# A nanobody on an EfeO-type cupredoxin-like domain

The binder, a nanobody, covers a mixed surface on an EfeO-type cupredoxin-like domain-containing protein from Azospirillum: a hydrophobic patch of two phenylalanines and a leucine, bordered by acidic and polar residues. All structures and outcomes here are computed, and none has been tested by experiment.

Target: MIQRPATLLTPSILAFTLLLAGCGAGTDLAQRPPPGYVGDVAARVSAVDWAQARPVTVQLDEFQFQPDRLAFERGTPYRLTLENRGTVAHTFTSEGFFKAIAVRRVTTAQGAVETPALVNLEIPAGQTDVVEFVPVEAGTYDLACHEPLHSSFGMTGTITVR

Starting binder: QVQLVESGGGLVQAGGSLRLSCAASGSNISNAVMGWYRQAPGKQRELVAAINPDDITIYADSVKGRFTISRDNAKNTVYLQMNSLKPGDTAVYYCNLRQKEGGVNFAYWGQGTQVTVSS

Here is the predicted structure of the unmutated complex.
């Protein structure tokens, strides 16, 4: 009398490879976060009411974020709009912050993608990116533009998650 | 209190040169990011050149090799040397002073000086 336990093999989650030249939001990012990123992204994203997402706008130009001090509350859904009003490309880059949030969606000129792992957001001149996310880990995180020399011109800021 | 006064604009033939000056008062340029911007008719204002307190410079691609930003901290003045001028350089040129103090970004603009490059 031999019983085999029924093993439910869940279908593999379709993995999207991040294929970005340099530093930018991918269109093919995998749904599984790398080490150091917050987990349970799908559950955290589905647990909030996106009709209640708080709009936040940051303008980028040569050489600033406006505002350059951002504050977010854990568990609250946000819609962050990044408007590049400058004449050159800029990035919105915060390694610690990107690891501390559950991302629903990133919308760029190339379209929208769901990603658990932002590395960098490059915003070309005159274009806009939108990030929908839920902050998860409290802390204070550095913000900078990673275009060459832009941080030397003062293109820096801070992001606080409470 | 901060004032920026541009001078040195005018009419010049293509291939010619101009030197713009921006005299600052009410703030010390040695601790600021100084910039030159330009706005042509029907276009948005664009960065031309900038210089930071450590004398690091940035130029728009369209002016690299032709324009040079510099400053004289003793005269509290920033300059734009414009060589090999083209009709496409025709614009109002604005001086800009930017500084952070106490976590607040301040930006000041001059009134602008017209540069016209004839063919």
């Amino acid at each position: 009398m031999i019983q085999r336990p029924a093993t439910l093999l869940t279908p593999s989650i379709l993995a999207f490879t991040l294929l970005l030249a340099g530093c930018g939001a991918g269109t093919d990012l995998a749904q599984r976060p790398p080490p150091g990123y917050v987990g349970d992204v799908a559950a955290r994203v589905s647990a909030v009411d996106w009709a209640q997402a708080r709009p936040v706008t940051v303008q980028l130009d040569e050489f600033q974020f406006q505002p350059d001090r951002l504050a977010f509350e854990r568990g609250t859904p946000y819609r962050l709009t990044l408007e590049n009003r400058g004449t050159v490309a800029h990035t919105f880059t915060s390694e610690g912050f990107f690891k501390a949030i559950a991302v629903r969606r990133v919308t760029t000129a190339q379209g929208a993608v769901e990603t658990p792992a932002l590395v960098n957001l490059e915003i070309p001149a005159g274009q806009t990116d939108v990030v929908e996310f839920v902050p998860v880990e409290a802390g204070t995180y550095d913000l900078a533009c990673h275009e060459p020399l832009h941080s030397s011109f003062g293109m820096t800021g801070t992001i606080t998650v409470r | 209190q901060v004032q920026l006064v541009e001078s040195g604009g005018g009419l010049v033939q293509a291939g010619g040169s101009l030197r713009l000056s921006c005299a600052a008062s009410g703030s010390n340029i040695s601790n600021a990011v100084m910039g030159w911007y330009r706005q042509a008719p029907g276009k948005q204002r664009e960065l031309v050149a900038a210089i930071n307190p450590d004398d690091i410079t940035i130029y728009a691609d369209s002016v690299k090799g032709r324009f040079t930003i510099s400053r004289d901290n003793a005269k509290n003045t920033v300059y734009l040397q414009m060589n090999s001028l083209k009709p496409g350089d025709t614009a109002v040129y604005y001086c800009n002073l930017r500084q952070k103090e106490g976590g607040v970004n301040f930006a000041y603009w001059g009134q602008g000086t017209q540069v016209t490059v004839s063919s």

Numbering is sequential along each chain, not by an antibody scheme. Each candidate is built on and compared with the working design, the best so far.

## 1. CDR2 and position 102

The first candidate is p.Asn52Leu + p.Ile56Phe + p.Ile58Phe + p.Gly102Pro. Binder Asn52 hydrogen-bonds to the backbone of target Ser152, while both isoleucines rest on target Leu149 and Phe153. With these swaps, predicted binding weakens sharply. No reliable pose emerges; leucine cannot make that hydrogen bond, and two added rings may crowd the patch.

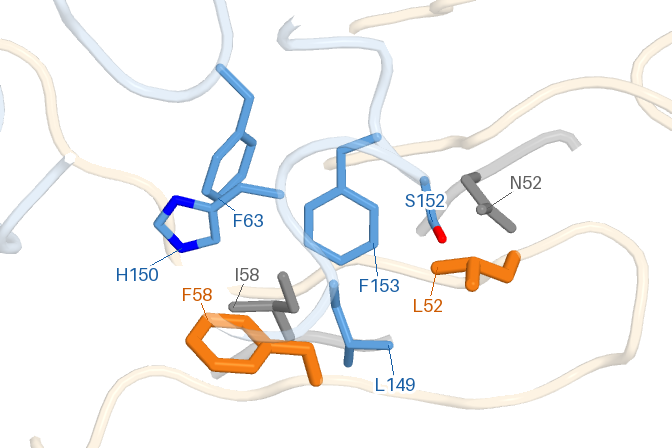
Swaps p.Ile58Phe and p.Asn52Leu near target Phe63, Leu149, Ser152 and Phe153, with old side chains gray, new ones orange and target residues blue. Only one of the repeated predictions is pictured each time, with dashes for its possible hydrogen bonds; a bond that most other predictions lack is treated as absent in the text.

## 2. Position 33

Binder Val33, in CDR1, packs against target Phe153. If p.Val33Ile is introduced, binding is predicted to improve. Isoleucine touches both target Phe63 and Phe153, probably because its extra carbon extends its reach, and binder Leu47 gains contact with target Val88. This becomes the working design.

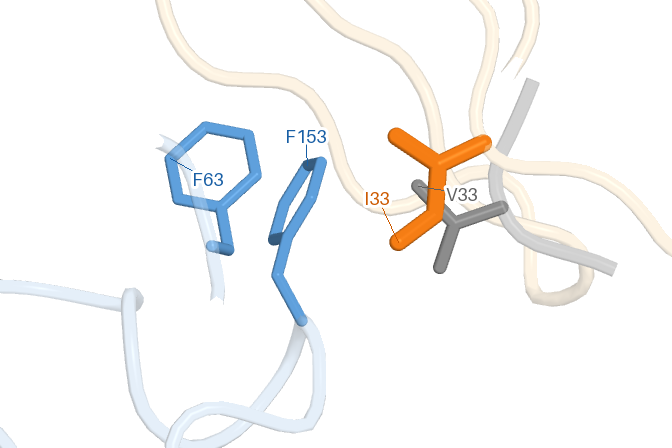
Swap p.Val33Ile beside target Phe63 and Phe153.

## 3. All three loops

Next comes p.Ile33Val + p.Asn52Ser + p.Arg98Phe + p.Glu101Ile. Binder Arg98, in CDR3, forms a salt bridge with target Asp61, hydrogen-bonds to the backbone of target Glu62 and packs against that residue. The predicted consequence is a large loss. The binder finds no convincing placement, plausibly because hydrophobic and polar contacts are disturbed together.

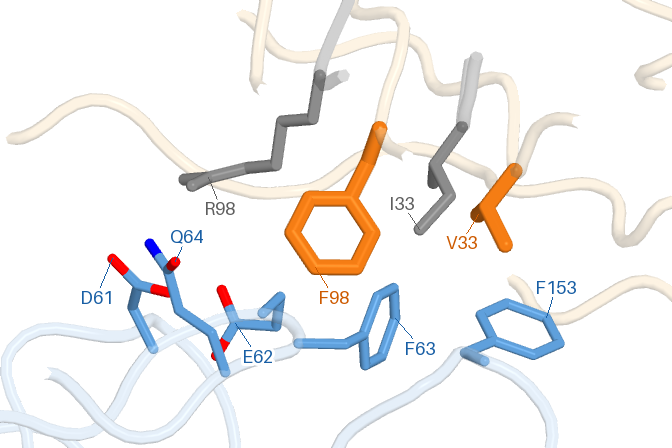
Swaps p.Arg98Phe and p.Ile33Val near target Asp61, Glu62, Phe63 and Phe153.

## 4. CDR2 and position 105

Binder Ala50 sits against both target phenylalanines, and binder Asn105 hydrogen-bonds to target Gln64. The modelled affinity conferred by p.Ala50Gly + p.Ile51Val + p.Thr57Ile + p.Asn105Ser falls far below the working design's. The pose is uncertain. Glycine removes a packing methyl group, and serine may be too short for its partner.

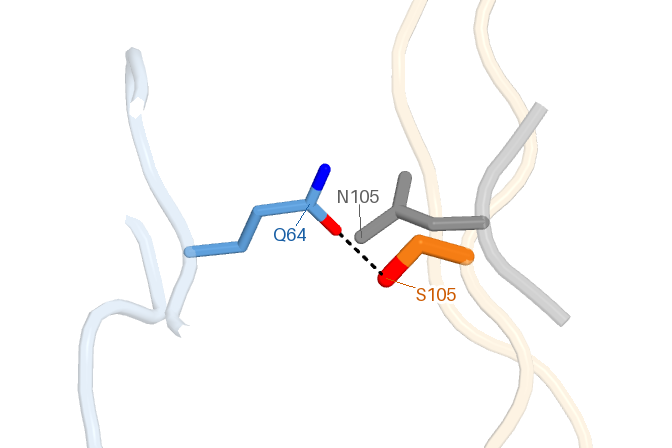
Swap p.Asn105Ser beside target Gln64.

## 5. CDR1 and CDR2

In p.Ile33Pro + p.Ile51Phe + p.Asn52Leu + p.Thr57Ile, binder positions 33 and 52 start in firm contact with target Phe153, while 51 and 57 only graze it. With these swaps, computed binding weakens greatly. No dependable pose results; proline may distort CDR1, and position 52 again loses its hydrogen-bonding group.

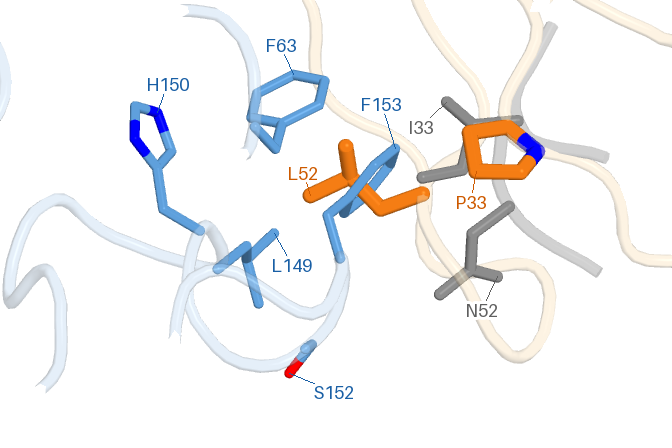
Swaps p.Asn52Leu and p.Ile33Pro laid onto the earlier pose, near target Phe63, Ser152 and Phe153.

## 6. Charge and CDR2

Binder Ile58 lies across target Phe63, Leu149 and Phe153, and binder Arg98 pairs with target Asp61. If p.Ile51Val + p.Thr57Lys + p.Ile58Thr + p.Arg98Glu is introduced, binding is expected to weaken. The pose changes: the three CDR2 positions lose contact, and binder Glu98 meets target Val119. Repulsion from the acidic border may contribute.

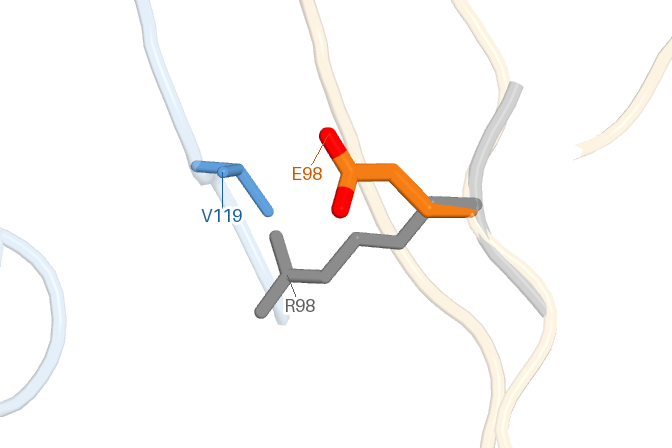
Swap p.Arg98Glu beside target Val119, with the old binder laid onto the new pose.

## 7. Position 58 and CDR3

Of the residues replaced in p.Ile58Leu + p.Gln99Glu + p.Glu101Ile + p.Phe106Tyr, only binder Ile58 steadily touches the target, on the hydrophobic patch. The predicted result is a gain. Leucine packs against target Phe63 and Phe153, and the other three make no lasting contact. Leucine's branching may fit the rings better, though no swap is isolated. All four carry forward.

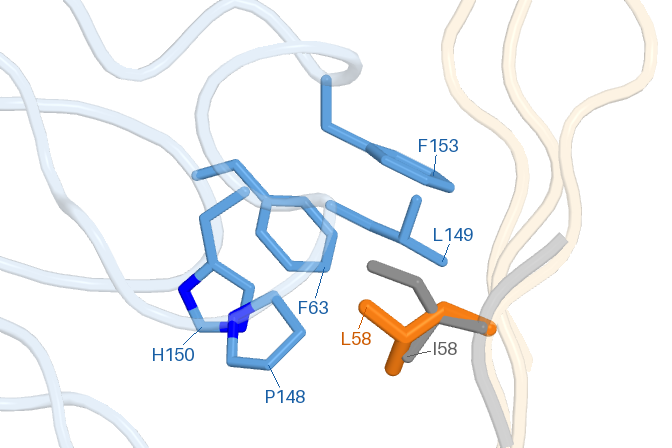
Swap p.Ile58Leu near target Phe63, Leu149 and Phe153.

## 8. Position 31

Binder Asn31, in CDR1, has no steady target partner. The predicted affinity conferred by p.Asn31Gly roughly equals the working design's. Glycine has no partner either, so this side chain seems dispensable. The swap is not adopted.

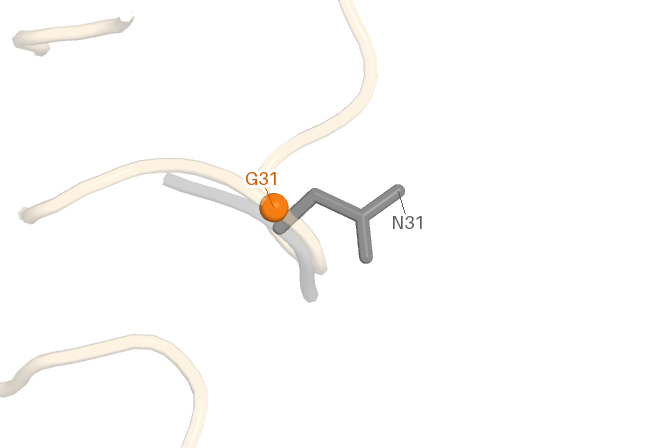
Swap p.Asn31Gly, with no target residue close enough to draw.

## 9. CDR1 and CDR3

The candidate p.Asn28Thr + p.Asn31Gly + p.Gly102Asp + p.Ala107Asn replaces four binder residues without stable target contacts. With these swaps, modelled binding improves. The new residues also lack such contacts, so the interface offers no direct explanation. All four enter the working design.

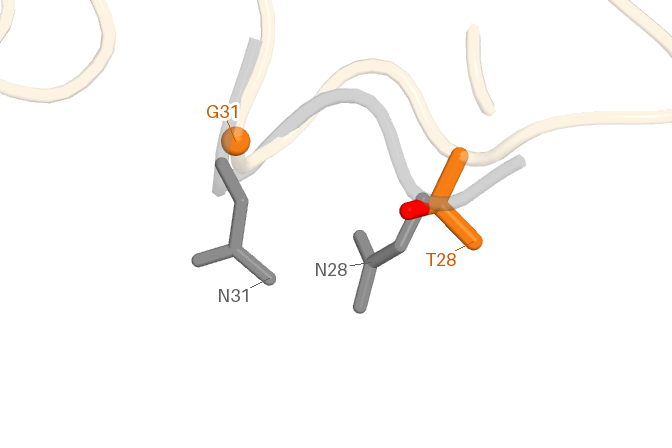
Swaps p.Asn28Thr and p.Asn31Gly, with no target residue within drawing range.

## 10. CDR2 and position 98

Binder Ile56 rests on target Leu149, while binder Asn52 and Arg98 hold their backbone hydrogen bonds. If p.Ile51Leu + p.Asn52Gly + p.Ile56Tyr + p.Arg98Thr is introduced, predicted binding weakens. Tyrosine packs against target Ser152 and Phe153, but both bonds and the salt bridge disappear, and binder Leu58 leaves target Phe63. The new packing apparently cannot compensate.

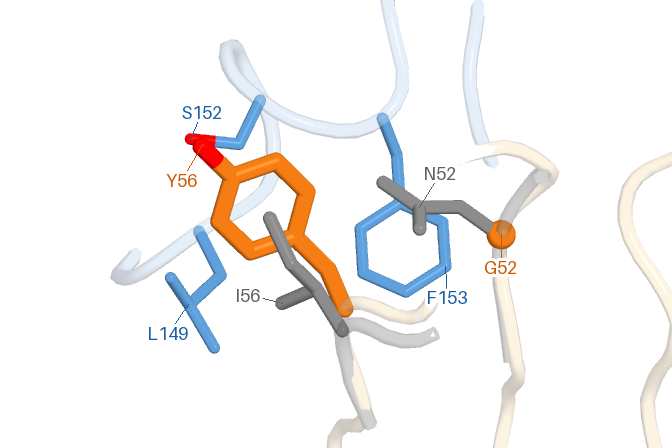
Swaps p.Ile56Tyr and p.Asn52Gly near target Leu149, Ser152 and Phe153.

## 11. Positions 33, 52, 98 and 107

In p.Ile33Val + p.Asn52Ser + p.Arg98Phe + p.Asn107Thr, the first three binder positions start out engaging the target's phenylalanines, Ser152 and Asp61, respectively. A large loss is predicted. Valine still touches both rings, but serine misses the backbone bond and binder Phe98 lies against target Gln64. The missing polar links are a likely cause.

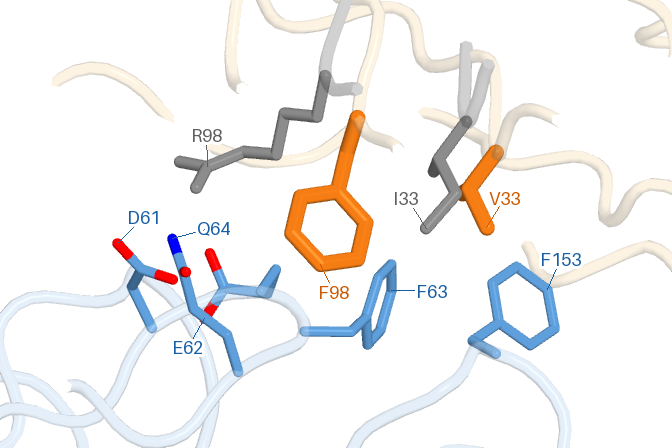
Swaps p.Arg98Phe and p.Ile33Val near target Asp61, Gln64, Phe63 and Phe153.

## 12. Position 52

Binder Asn52 both touches target Phe153 and bonds to the backbone of target Ser152. The computed affinity conferred by p.Asn52Asp trails the working design's by far. Aspartate keeps the packing but loses the bond. Since the shapes nearly match, the site probably needs asparagine's amide as a hydrogen-bond donor, and may also penalize a charge beside the ring.

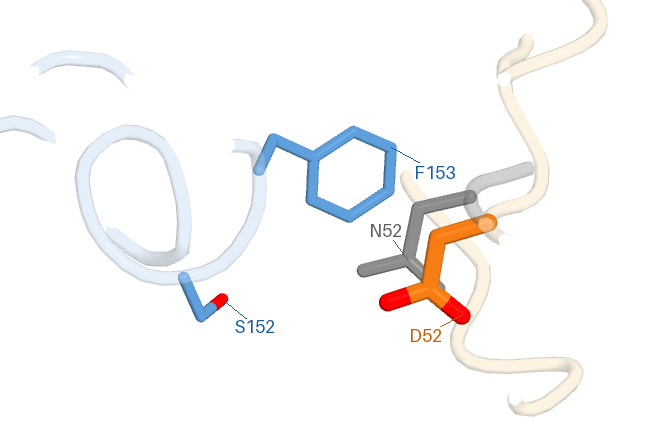
Swap p.Asn52Asp beside target Ser152 and Phe153.

## 13. Patch and acidic border

Binder Ala50 meets both target rings, while binder Arg98 and Lys100 pair with target Asp61 and Asp68. With p.Ala50Gly + p.Thr57Ser + p.Arg98Ser + p.Lys100Arg, predicted binding drops steeply. Binder Arg100 preserves its salt bridge, but Gly50 only brushes target Phe153 and Ser98 makes no steady contact, which points to the two shortened side chains.

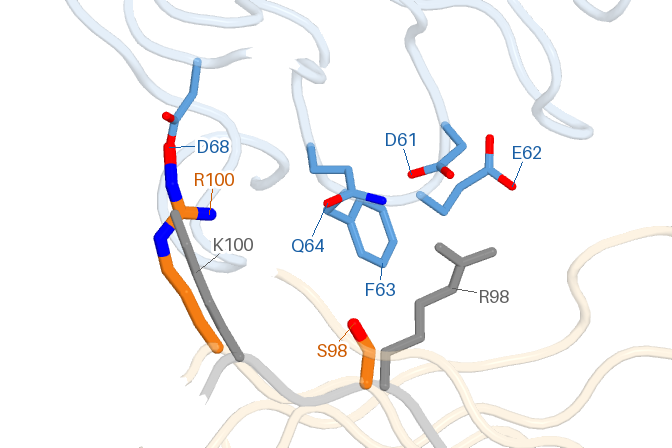
Swaps p.Arg98Ser and p.Lys100Arg near target Asp61, Glu62 and Asp68.

## 14. Four contact positions

Binder Ile33, Ala50 and Asn52 surround target Phe153, and binder Arg98 grips target Glu62. If p.Ile33Met + p.Ala50Tyr + p.Asn52Gln + p.Arg98His is introduced, binding is expected to weaken greatly. No pose is trustworthy. Tyrosine may overfill alanine's space, and glutamine may place its amide too far out.

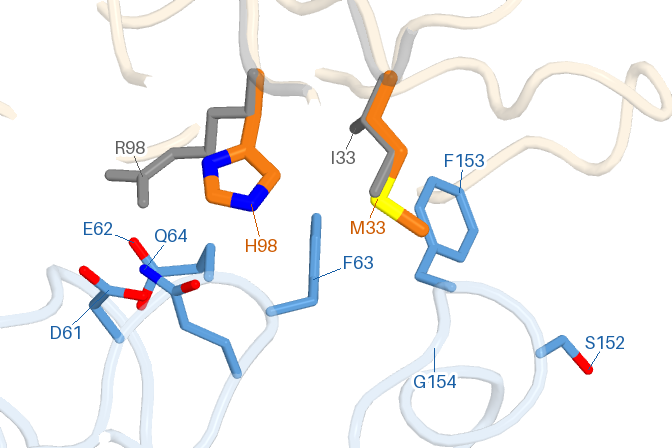
Swaps p.Arg98His and p.Ile33Met laid onto the earlier pose, near target Asp61, Glu62, Phe63 and Phe153.

## 15. Position 98

The swap p.Arg98Lys tests the binder side chain that engages target Asp61 and Glu62. The prediction shows little difference. Lysine loses the salt bridge yet keeps the backbone bond and packing at target Glu62, suggesting that these matter more than the ion pair. Arginine stays.

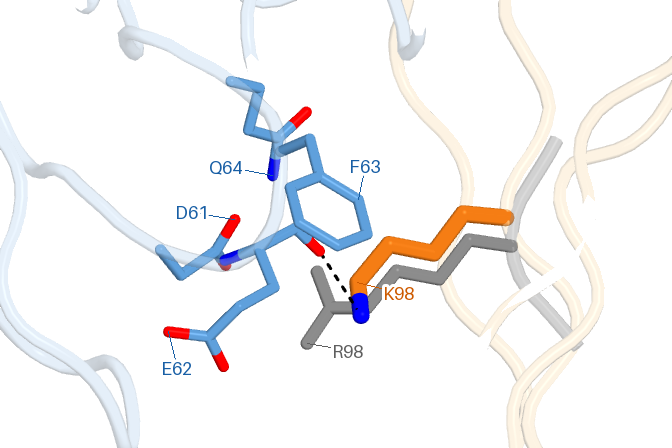
Swap p.Arg98Lys beside target Asp61 and Glu62.

## 16. Positions 32, 33, 55 and 58

Binder Ile33 and Leu58 pack on the patch, whereas Ala32 and Asp55 have no steady partners. The predicted affinity conferred by p.Ala32Ser + p.Ile33Val + p.Asp55Gly + p.Leu58Ile is far below the working design's. Valine and isoleucine touch the same target residues as their predecessors, so the contacts leave this unexplained.

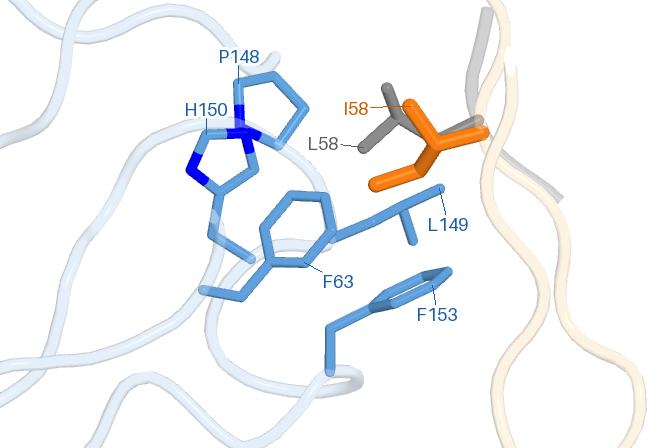
Swap p.Leu58Ile near target Phe63, Leu149 and Phe153.

## 17. Patch and position 105

Binder Ile33, Ala50 and Asn52 all contact target Phe153, and binder Asn105 bonds to target Gln64. With p.Ile33Val + p.Ala50Asn + p.Asn52Phe + p.Asn105Phe, modelled binding weakens severely. No credible pose forms, perhaps because two hydrogen-bonding amides vanish while another intrudes on the hydrophobic patch.

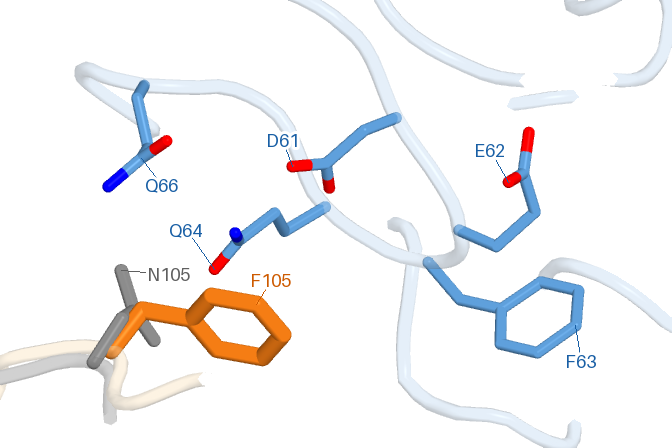
Swap p.Asn105Phe laid onto the earlier pose, near target Gln64 and Gln66.

## 18. CDR2 and the basic pair

Binder Asn52 and Ile56 meet target Ser152 and Leu149, while binder Arg98 and Lys100 form salt bridges. If p.Asn52Ser + p.Ile56Val + p.Arg98His + p.Lys100Asn is introduced, predicted binding falls sharply. Valine shifts to target Phe153 and histidine to target Gln64. Both salt bridges and both backbone bonds are lost, which probably accounts for the decline.

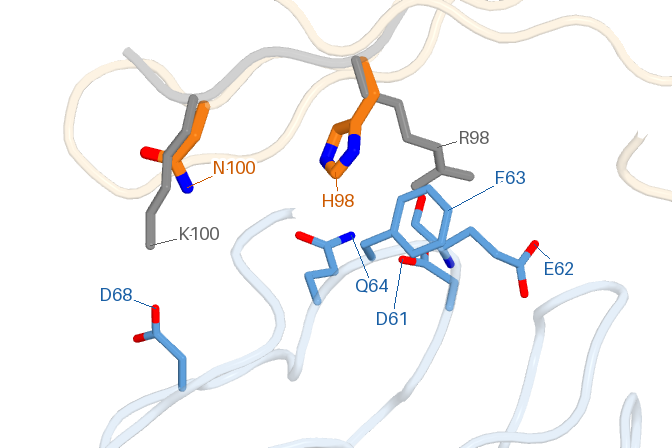
Swaps p.Arg98His and p.Lys100Asn near target Asp61, Gln64 and Asp68.

## What this target wants

The best design is candidate 9, which includes the swaps of candidates 2 and 7. It is predicted to bind far better than the start, with moderate confidence in its interface.

Final binder: QVQLVESGGGLVQAGGSLRLSCAASGSTISGAIMGWYRQAPGKQRELVAAINPDDITLYADSVKGRFTISRDNAKNTVYLQMNSLKPGDTAVYYCNLREKIDGVNYNYWGQGTQVTVSS

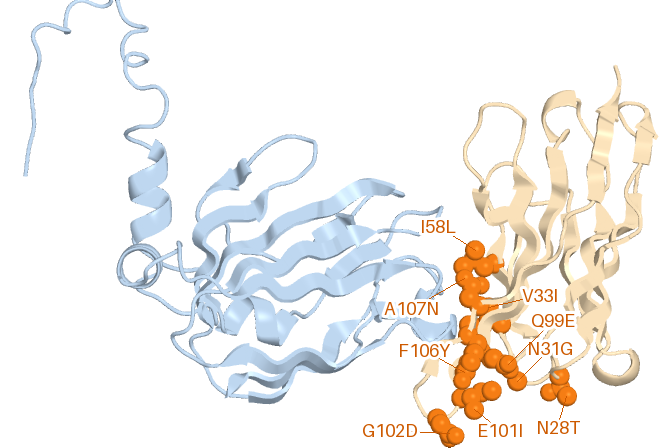
The final complex, with the target pale blue, the binder pale orange and side chains that differ from the start as orange spheres.

The predictions favor aliphatic side chains over target Phe63, Leu149 and Phe153: isoleucine at binder positions 33 and 56, a small alanine at 50 and leucine at 58. Of these, only Ile33 is supported by a single swap. Binder framework residues Tyr37 and Leu47 extend the interface to target Thr87 and Val88.

Around the patch, they favor binder Asn52 for the backbone of target Ser152, and arginine or lysine at 98 for target Glu62. Binder Lys100 and Asn105 complete the border at target Asp68 and Gln64, though neither is tested alone.

The clearest swap to avoid is aspartate at binder position 52, and every other replacement there also appears in a candidate predicted to be weaker. On the evidence of combined swaps, the predictions likewise disfavor short, aromatic or acidic residues at 98, and either removing or enlarging the side chain at 50.